# Designing a nanobody against the REPS1 EH domain

The target is the EH domain of human RalBP1-associated Eps domain-containing protein 1 (REPS1). The starting design is a nanobody with no settled position on it, so no contact can yet be assigned with confidence. All structures and effects on binding described here are computed rather than measured.

Target sequence: EQKYYSDLFSYCDIESTKKVVVNGRVLELFRAAQLPNDVVLQIMELCGATRLGYFGRSQFYIALKLVAVAQSGFPLRVESINTVKDLPLPRFVASKNEQESRHA

Starting nanobody: QVQLQESGGGLVQPGGSLRLSCAASGFTVSDYMMSWVRQAPGEGREWVSSITSGGGTTYYADSVKGRFTIARDNVKNTLYLLMDSLKSDDTAVYYCARLDLRRLSESWGQGTQVTVSS

The two are predicted to dock like this:
């Protein structure tokens, strides 16, 4: 569903900047994907977010599609987005928000 | 142990200026993406500004662009938020946050109160 991706973008782009700055909402979303942290880091690296500190709109959508690629067990490459015909939408499971607690 | 200690808040008149500081210990500030986030009474948290690891590229929310400046001092291991042209809408508790991309986690300090009295 096209609206699904747009809604996730809007959730993460708090200030409507047309860029998704890597922030607590972005980290929470990727944790909800239930993927190993190294896999999530690879997805962010493929999209340039670890270098730049943000995703552009296109890169954020690619990142979400790469989440679906990884969840489906296909090779984690941008090419997989187009070669997997029935790629499902990425799934995000609501989990207890264990965001970093304040350190005393 | 990772610790973040914000300071520099206070009461200021509209149009005034403040500099917030975040003293960090247990990690090197320049190794992480660092952010300022604020929370006004009765509202959710609002991202204000970020500075990337290493090269120090900065980003700002539209609501503060042109008025606030994020900076860091790697010698003092301290993050700053320079706030100019303050408005009543800037009244909030301001938090310093460290983002750990490998753990997908965010650490917060205790916060410092900024009050802009009209």
């Amino acid at each position: 569903e096209q609206k699904y991706y747009s809604d996730l973008f809007s959730y993460c782009d708090i200030e409507s900047t047309k860029k998704v700055v890597v922030n607590g909402r972005v980290l929470e979303l990727f944790r909800a994907a239930q993927l190993p942290n190294d896999v999530v880091l690879q997805i962010m690296e493929l999209c340039g977010a670890t270098r730049l500190g943000y995703f552009g709109r296109s890169q954020f959508y690619i990142a979400l599609k790469l989440v679906a690629v990884a969840q489906s067990g296909f090779p984690l490459r941008v090419e997989s987005i187009n070669t997997v015909k029935d790629l499902p939408l990425p799934r995000f499971v609501a989990s207890k928000n264990e965001q970093e607690s304040r350190h005393a | 142990q990772v610790q973040l200690q914000e300071s520099g808040g206070g009461l200021v008149q509209p149009g005034g200026s403040l500099r917030l500081s975040c003293a960090a210990s247990g990690f090197t500030v320049s190794d992480y993406m660092m952010s300022w986030v604020r929370q006004a009474p009765g509202e959710g948290r609002e991202w204000v500004s970020s500075i990337t690891s290493g090269g120090g590229t900065t980003y700002y929310a539209d609501s503060v662009k042109g008025r606030f400046t994020i900076a860091r001092d790697n010698v003092k291991n301290t993050l700053y938020l320079l706030m100019d042209s303050l408005k009543s809408d800037d009244t909030a508790v301001y938090y310093c946050a460290r983002l750990d991309l490998r753990r997908l986690s965010e650490s917060w300090g205790q916060g410092t109160q900024v009050t802009v009295s009209s």

Residues are numbered sequentially along each chain, not by an antibody scheme. Every swap is in the nanobody, and each design is built on and compared with the current lead, the best design up to that point.

1. The first design makes two swaps in the CDR3 loop, Leu99→Asp and Ser105→Thr, and predicted affinity falls. One replaces a hydrophobic side chain with a negative charge, and the other adds a methyl group. The nanobody has no reliable placement before or after, so contacts cannot explain the loss. The starting design remains the current lead.

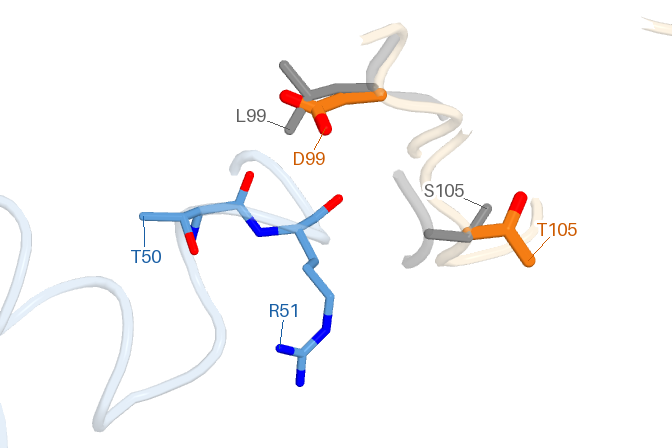
Leu99→Asp and Ser105→Thr near target Thr50 and Arg51, with the old binder laid onto the new pose, old side chains in gray, new ones in orange and target residues in blue. Dashes in these pictures mark polar contacts in a single prediction; a bond that most other predictions lack is treated as absent in the text.

2. With Leu104→Trp alone, also in CDR3, predicted affinity falls. Tryptophan offers a much larger hydrophobic surface, yet the nanobody still finds no definite position, leaving the cause unclear. Leu104 stays.

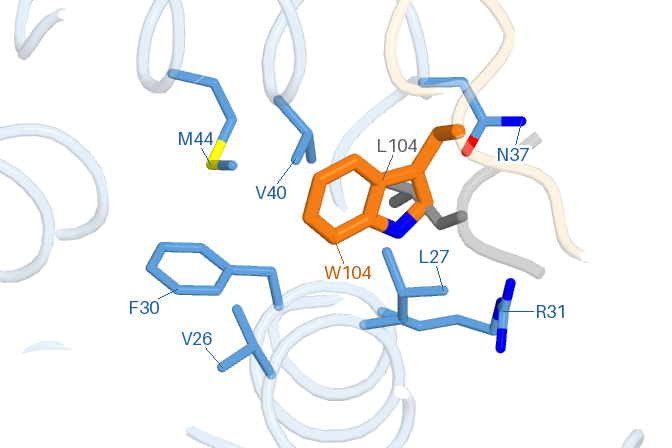
Leu104→Trp with target residues including Leu27, Phe30, Arg31 and Val40.

3. The CDR3 swap Leu101→Phe makes predicted affinity rise sharply. The previously unplaced nanobody now takes a defined pose, with Phe101 resting against target Val22, Met44 and Thr50. These residues offer a largely nonpolar patch, which a broad aromatic ring probably covers better than leucine's branched chain. This design becomes the current lead.

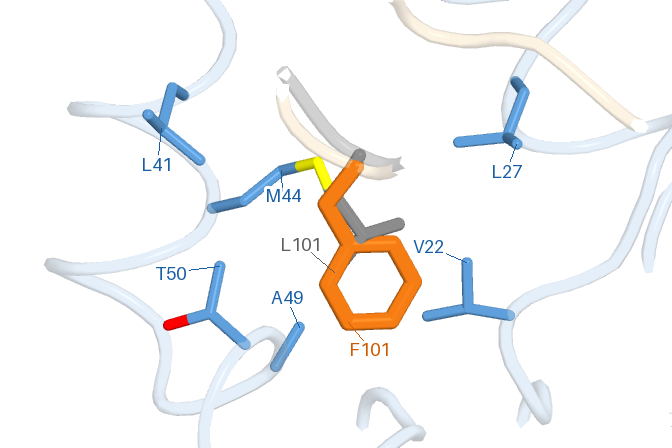
Leu101→Phe with target residues including Val22, Met44 and Thr50.

4. Combining Tyr59→Trp in CDR2 with Leu99→Val and Arg103→Tyr in CDR3 brings a large fall in predicted affinity. In the current lead, Tyr59 lies against target Val21 and Tyr54 and hydrogen-bonds to the backbone of target Leu52. The nanobody's Leu99 meets target Val22, Asn23 and Leu27, while its Arg103 only grazes target Asn37. After the swaps, the pose is uncertain. Losing the tyrosine hydroxyl or shortening residue 99 could each matter, but their effects cannot be separated. None of the swaps is kept.

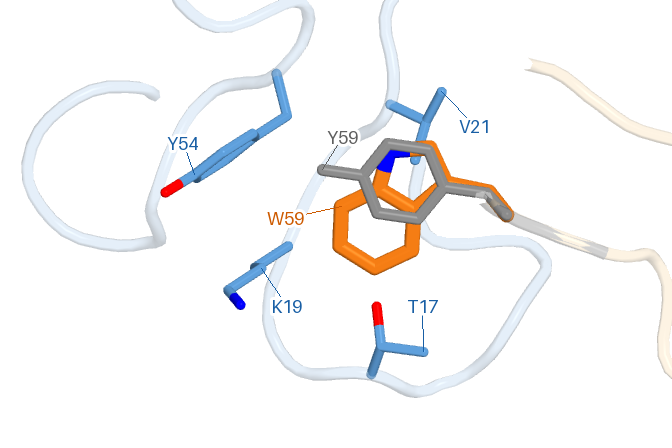
Tyr59→Trp near target Thr17, Lys19, Val21 and Tyr54, with the old binder laid onto the new pose.

5. Arg103→Thr in CDR3 leaves predicted affinity about the same. Threonine brushes target Asn37 just as arginine does, suggesting that the long, charged side chain adds little. Elsewhere, nanobody Arg45 trades a backbone hydrogen bond to target Arg25 for a salt bridge with target Glu100. Nanobody Trp47 gains contacts with target Asp13 and Glu15, while nanobody Glu106 lets go of target Gly24. The current lead keeps Arg103.

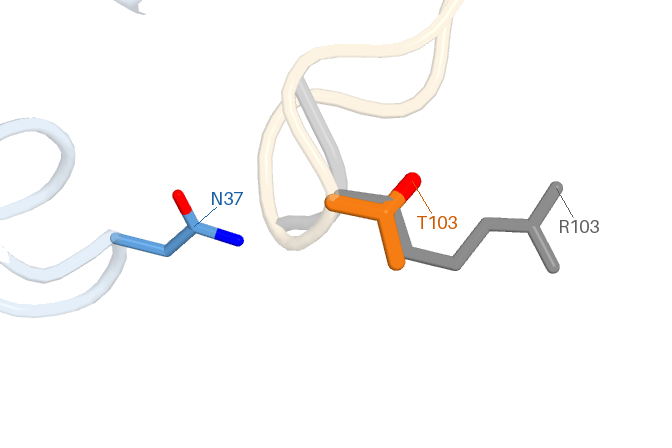
Arg103→Thr beside target Asn37.

6. This design changes CDR3 with Asp100→Ile, Phe101→Ser and Leu104→Tyr. Predicted affinity falls steeply. Beforehand, Asp100 hardly reaches target Leu27, but Leu104 nestles against target Arg31, Asn37 and Val40 and makes a backbone hydrogen bond to that arginine. Afterwards, the nanobody cannot be placed reliably. Small, polar serine is unlikely to cover the patch beneath Phe101, and tyrosine may fit poorly at 104, though no one swap can be blamed. The design is dropped.

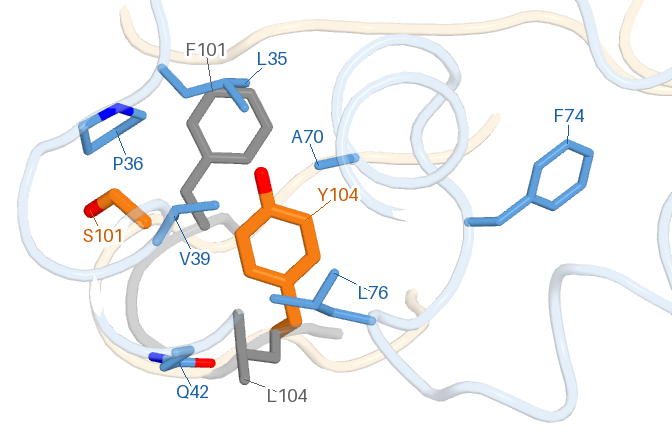
Leu104→Tyr and Phe101→Ser near target Leu35, Pro36, Val39 and Phe74, with the old binder laid onto the new pose.

7. When Met33→Leu in CDR1 joins Leu99→Asp and Ser105→Thr, predicted affinity falls a long way. In the current lead, Met33 touches target Gly53, and Ser105 skims target Leu27 and Arg31. The new design has no dependable pose. Asp99 is a plausible cause, since it would put a charge beside the target's nonpolar Val22 and Leu27, but it is not tested alone. The current lead stands.

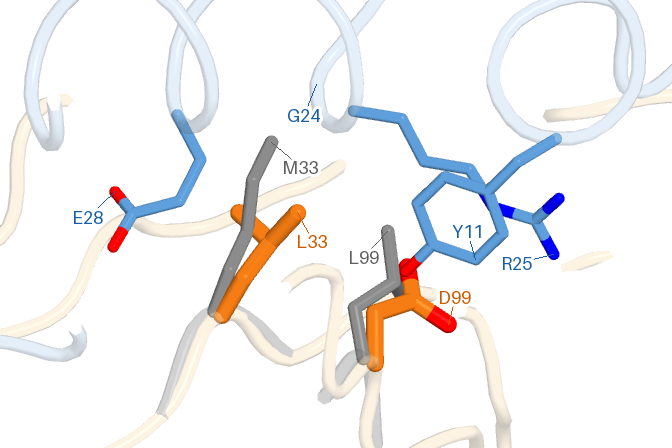
Met33→Leu and Leu99→Asp near target Tyr11, Gly24, Arg25 and Glu28, with the old binder laid onto the new pose.

8. Tyr59→Glu, Leu104→Tyr and Ser105→Trp together produce a heavy fall in predicted affinity. The defined pose is lost. Glutamate removes the ring that lies on target Val21 and Tyr54, while the two CDR3 swaps add bulk near target Arg31. Lost packing, crowding or both could be responsible, and all three swaps are discarded.

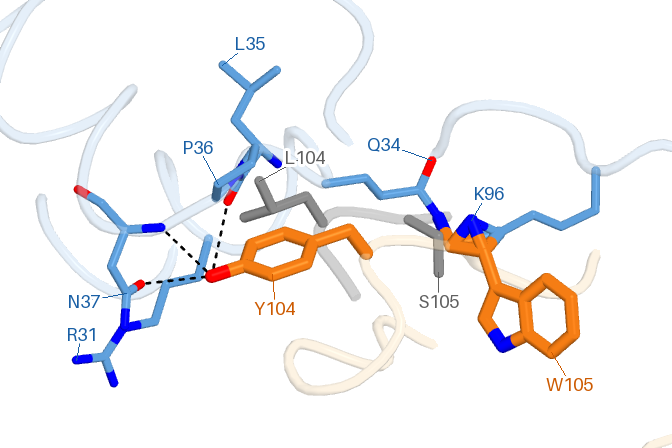
Leu104→Tyr and Ser105→Trp near target Arg31, Gln34, Pro36 and Asn37, with the old binder laid onto the new pose.

9. Thr57→Asn in CDR2 comes with Leu99→Ile and Ser105→Thr, and predicted affinity rises. Asn57 lightly touches target Leu52, where threonine has no lasting contact. Ile99 keeps target Leu27 but gives up Val22 and Asn23, and Thr105 skims the same residues as serine. Elsewhere, nanobody Met33 gains target Val22 and nanobody Arg102 forms a salt bridge with target Asp38, although nanobody Arg45 loses its bond to target Arg25. The local contacts do little to explain the gain, which may reflect a small adjustment across the interface. All three swaps enter the current lead.

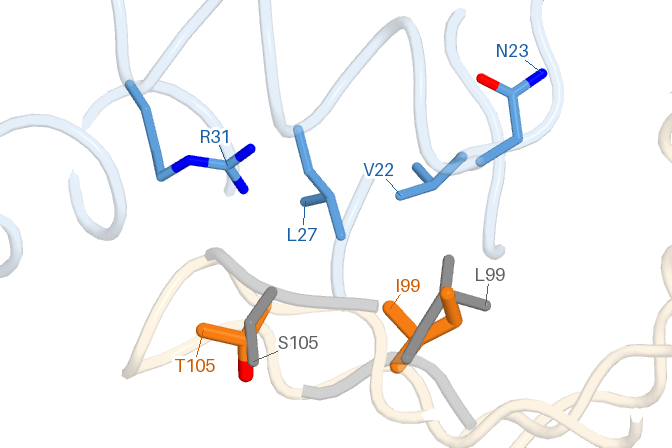
Leu99→Ile and Ser105→Thr with target Val22, Asn23, Leu27 and Arg31.

10. After Arg103→His, predicted affinity holds roughly steady. Histidine also makes only glancing contact with target Asn37, as expected for a position at the rim of the interface. Nanobody Tyr60 gains a backbone hydrogen bond to target Glu15 and nanobody Leu104 reaches target Met44, while the salt bridge to target Asp38 disappears. The swap is not carried forward.

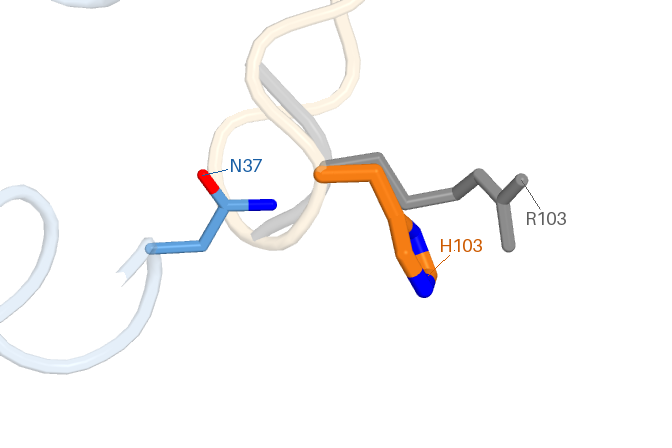
Arg103→His beside target Asn37.

11. Pairing Phe101→Gln with Leu104→Met makes predicted affinity fall sharply. Both original residues are well seated in the current lead, whereas this design has no clear placement. Glutamine would bring a polar amide to target Val22 and Met44, which seems more disruptive than exchanging leucine for another hydrophobic residue. Methionine may still share the blame, and neither swap is kept.

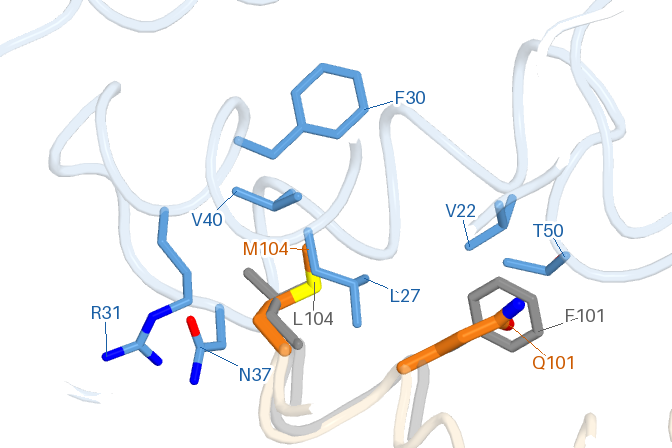
Leu104→Met and Phe101→Gln with target residues including Val22, Arg31, Val40 and Thr50.

12. The single swap Leu104→Glu causes a large fall in predicted affinity. Leucine sits against target Arg31, Asn37 and Val40, but with glutamate the nanobody has no settled pose. Although the target arginine might look like a salt-bridge partner, the site appears to prefer nonpolar packing, perhaps because burying a carboxylate costs too much. Leu104 stays.

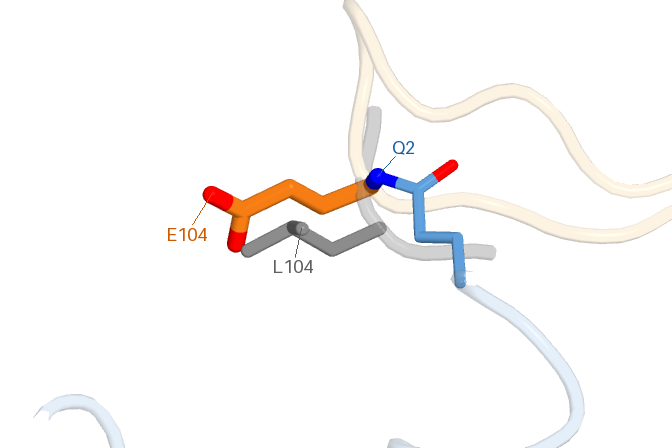
Leu104→Glu with target Gln2, the old binder laid onto the new pose.

13. Ile99→Leu restores the original residue, and predicted affinity is essentially unchanged. Leucine regains target Val22 and Asn23 alongside Leu27. Nanobody Arg45 picks up bonds to target Arg25 and Glu28, while nanobody Arg102 exchanges its salt bridge with target Asp38 for a backbone hydrogen bond to target Asn37. Either isomer seems to serve, so the gain in design 9 probably owes more to Asn57, Thr105 or both. The current lead retains Ile99.

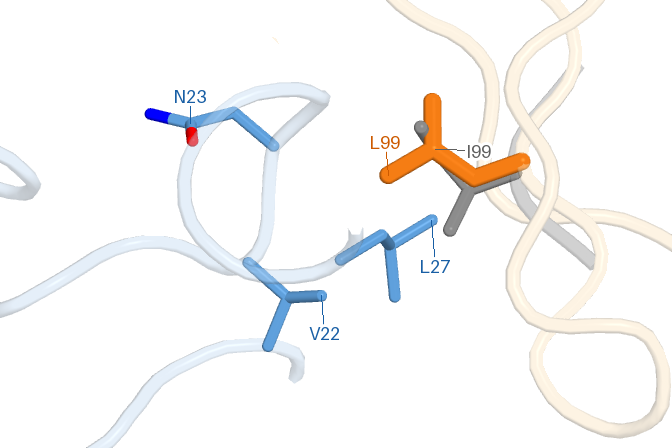
Ile99→Leu with target Val22, Asn23 and Leu27.

14. With Met33→Tyr and Phe101→Val, predicted affinity falls steeply. Val101 still meets target Val22 and Thr50 but no longer reaches Met44. Residue 33 leaves target Val22 and Gly53 to lie on Val21 and hydrogen-bond to Glu15. The pose shifts: nanobody Trp47 and Tyr59 lose target Val21, and Tyr59 also loses its bond to target Leu52. New contacts, from nanobody Glu43 to target His103 and from Tyr59 to target Glu15, evidently do not compensate. Valine may be too short, tyrosine too bulky, or both. The design is set aside.

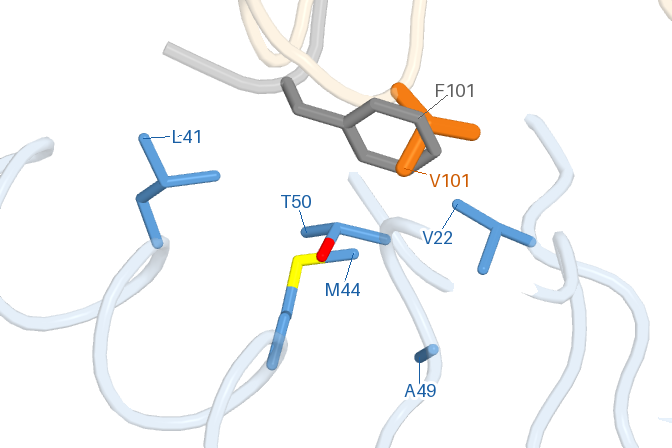
Phe101→Val with target Val22, Leu41, Met44, Ala49 and Thr50.

15. Met33→Leu in CDR1 and Thr58→Pro in CDR2 give a slight rise in predicted affinity. Leu33 keeps target Gly53 but loses Val22, and residue 58 makes no consistent contact in either form. Nanobody Tyr59 leaves target Val21 and Leu52 to lie on target Gly53 and bond to its backbone. Nanobody Ile99 gains target Asn23, and the salt bridge to target Asp38 is lost. Proline may stiffen CDR2, but neither swap can be credited alone. Both are kept, and the result suggests that Leu33 is not the main problem in design 7.

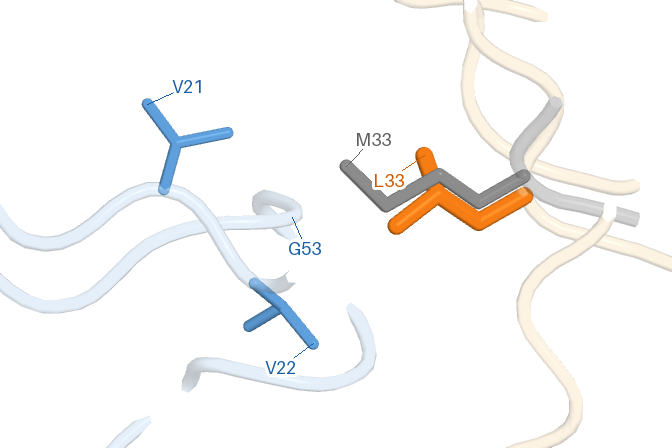
Met33→Leu with target Val21, Val22 and Gly53.

Design 15 is the best overall, carrying Met33→Leu, Thr57→Asn, Thr58→Pro, Leu99→Ile, Leu101→Phe and Ser105→Thr. Its predicted affinity is far above that of the starting design, although confidence in its modelled interface is only moderate.

Final nanobody: QVQLQESGGGLVQPGGSLRLSCAASGFTVSDYLMSWVRQAPGEGREWVSSITSGGGNPYYADSVKGRFTIARDNVKNTLYLLMDSLKSDDTAVYYCARIDFRRLTESWGQGTQVTVSS

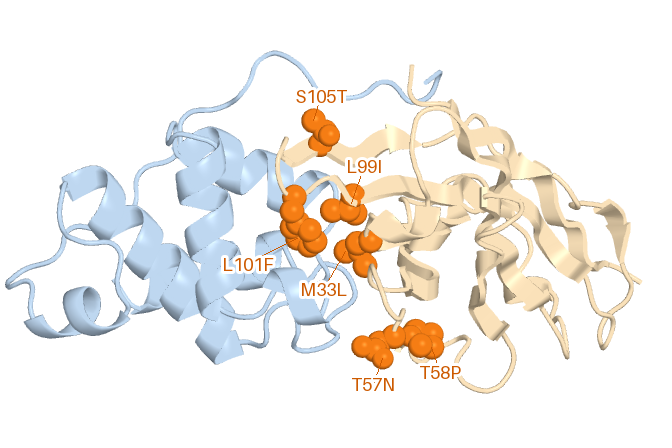
The final complex, with the target in pale blue, the nanobody in pale orange and side chains that differ from the start as orange spheres.

Against this target, the predictions favor an interface built around three hydrophobic CDR3 residues. Phenylalanine at 101, covering target Val22, Met44 and Thr50, has the clearest support. Leucine at 104 suits the surface formed by target Leu27, Arg31, Asn37 and Val40, and either leucine or isoleucine at 99 can sit on target Leu27.

Around this core, the final model places the nanobody's aromatic Trp47 on target Val21, its Tyr59 on target Gly53 and Tyr54, and its Leu33 on target Gly53. Nanobody Arg102 contacts target Asn37 and Leu41, and nanobody Glu106 hydrogen-bonds to the backbone of target Gly24. Position 103 accepts arginine, threonine or histidine about equally, and peripheral salt bridges come and go with little predicted consequence.

The predictions disfavor glutamate at 104, and tryptophan there also fares worse in the starting design. Evidence from combined swaps argues more tentatively against small or polar residues at 101, aspartate at 99, tyrosine at 104 and replacing Tyr59.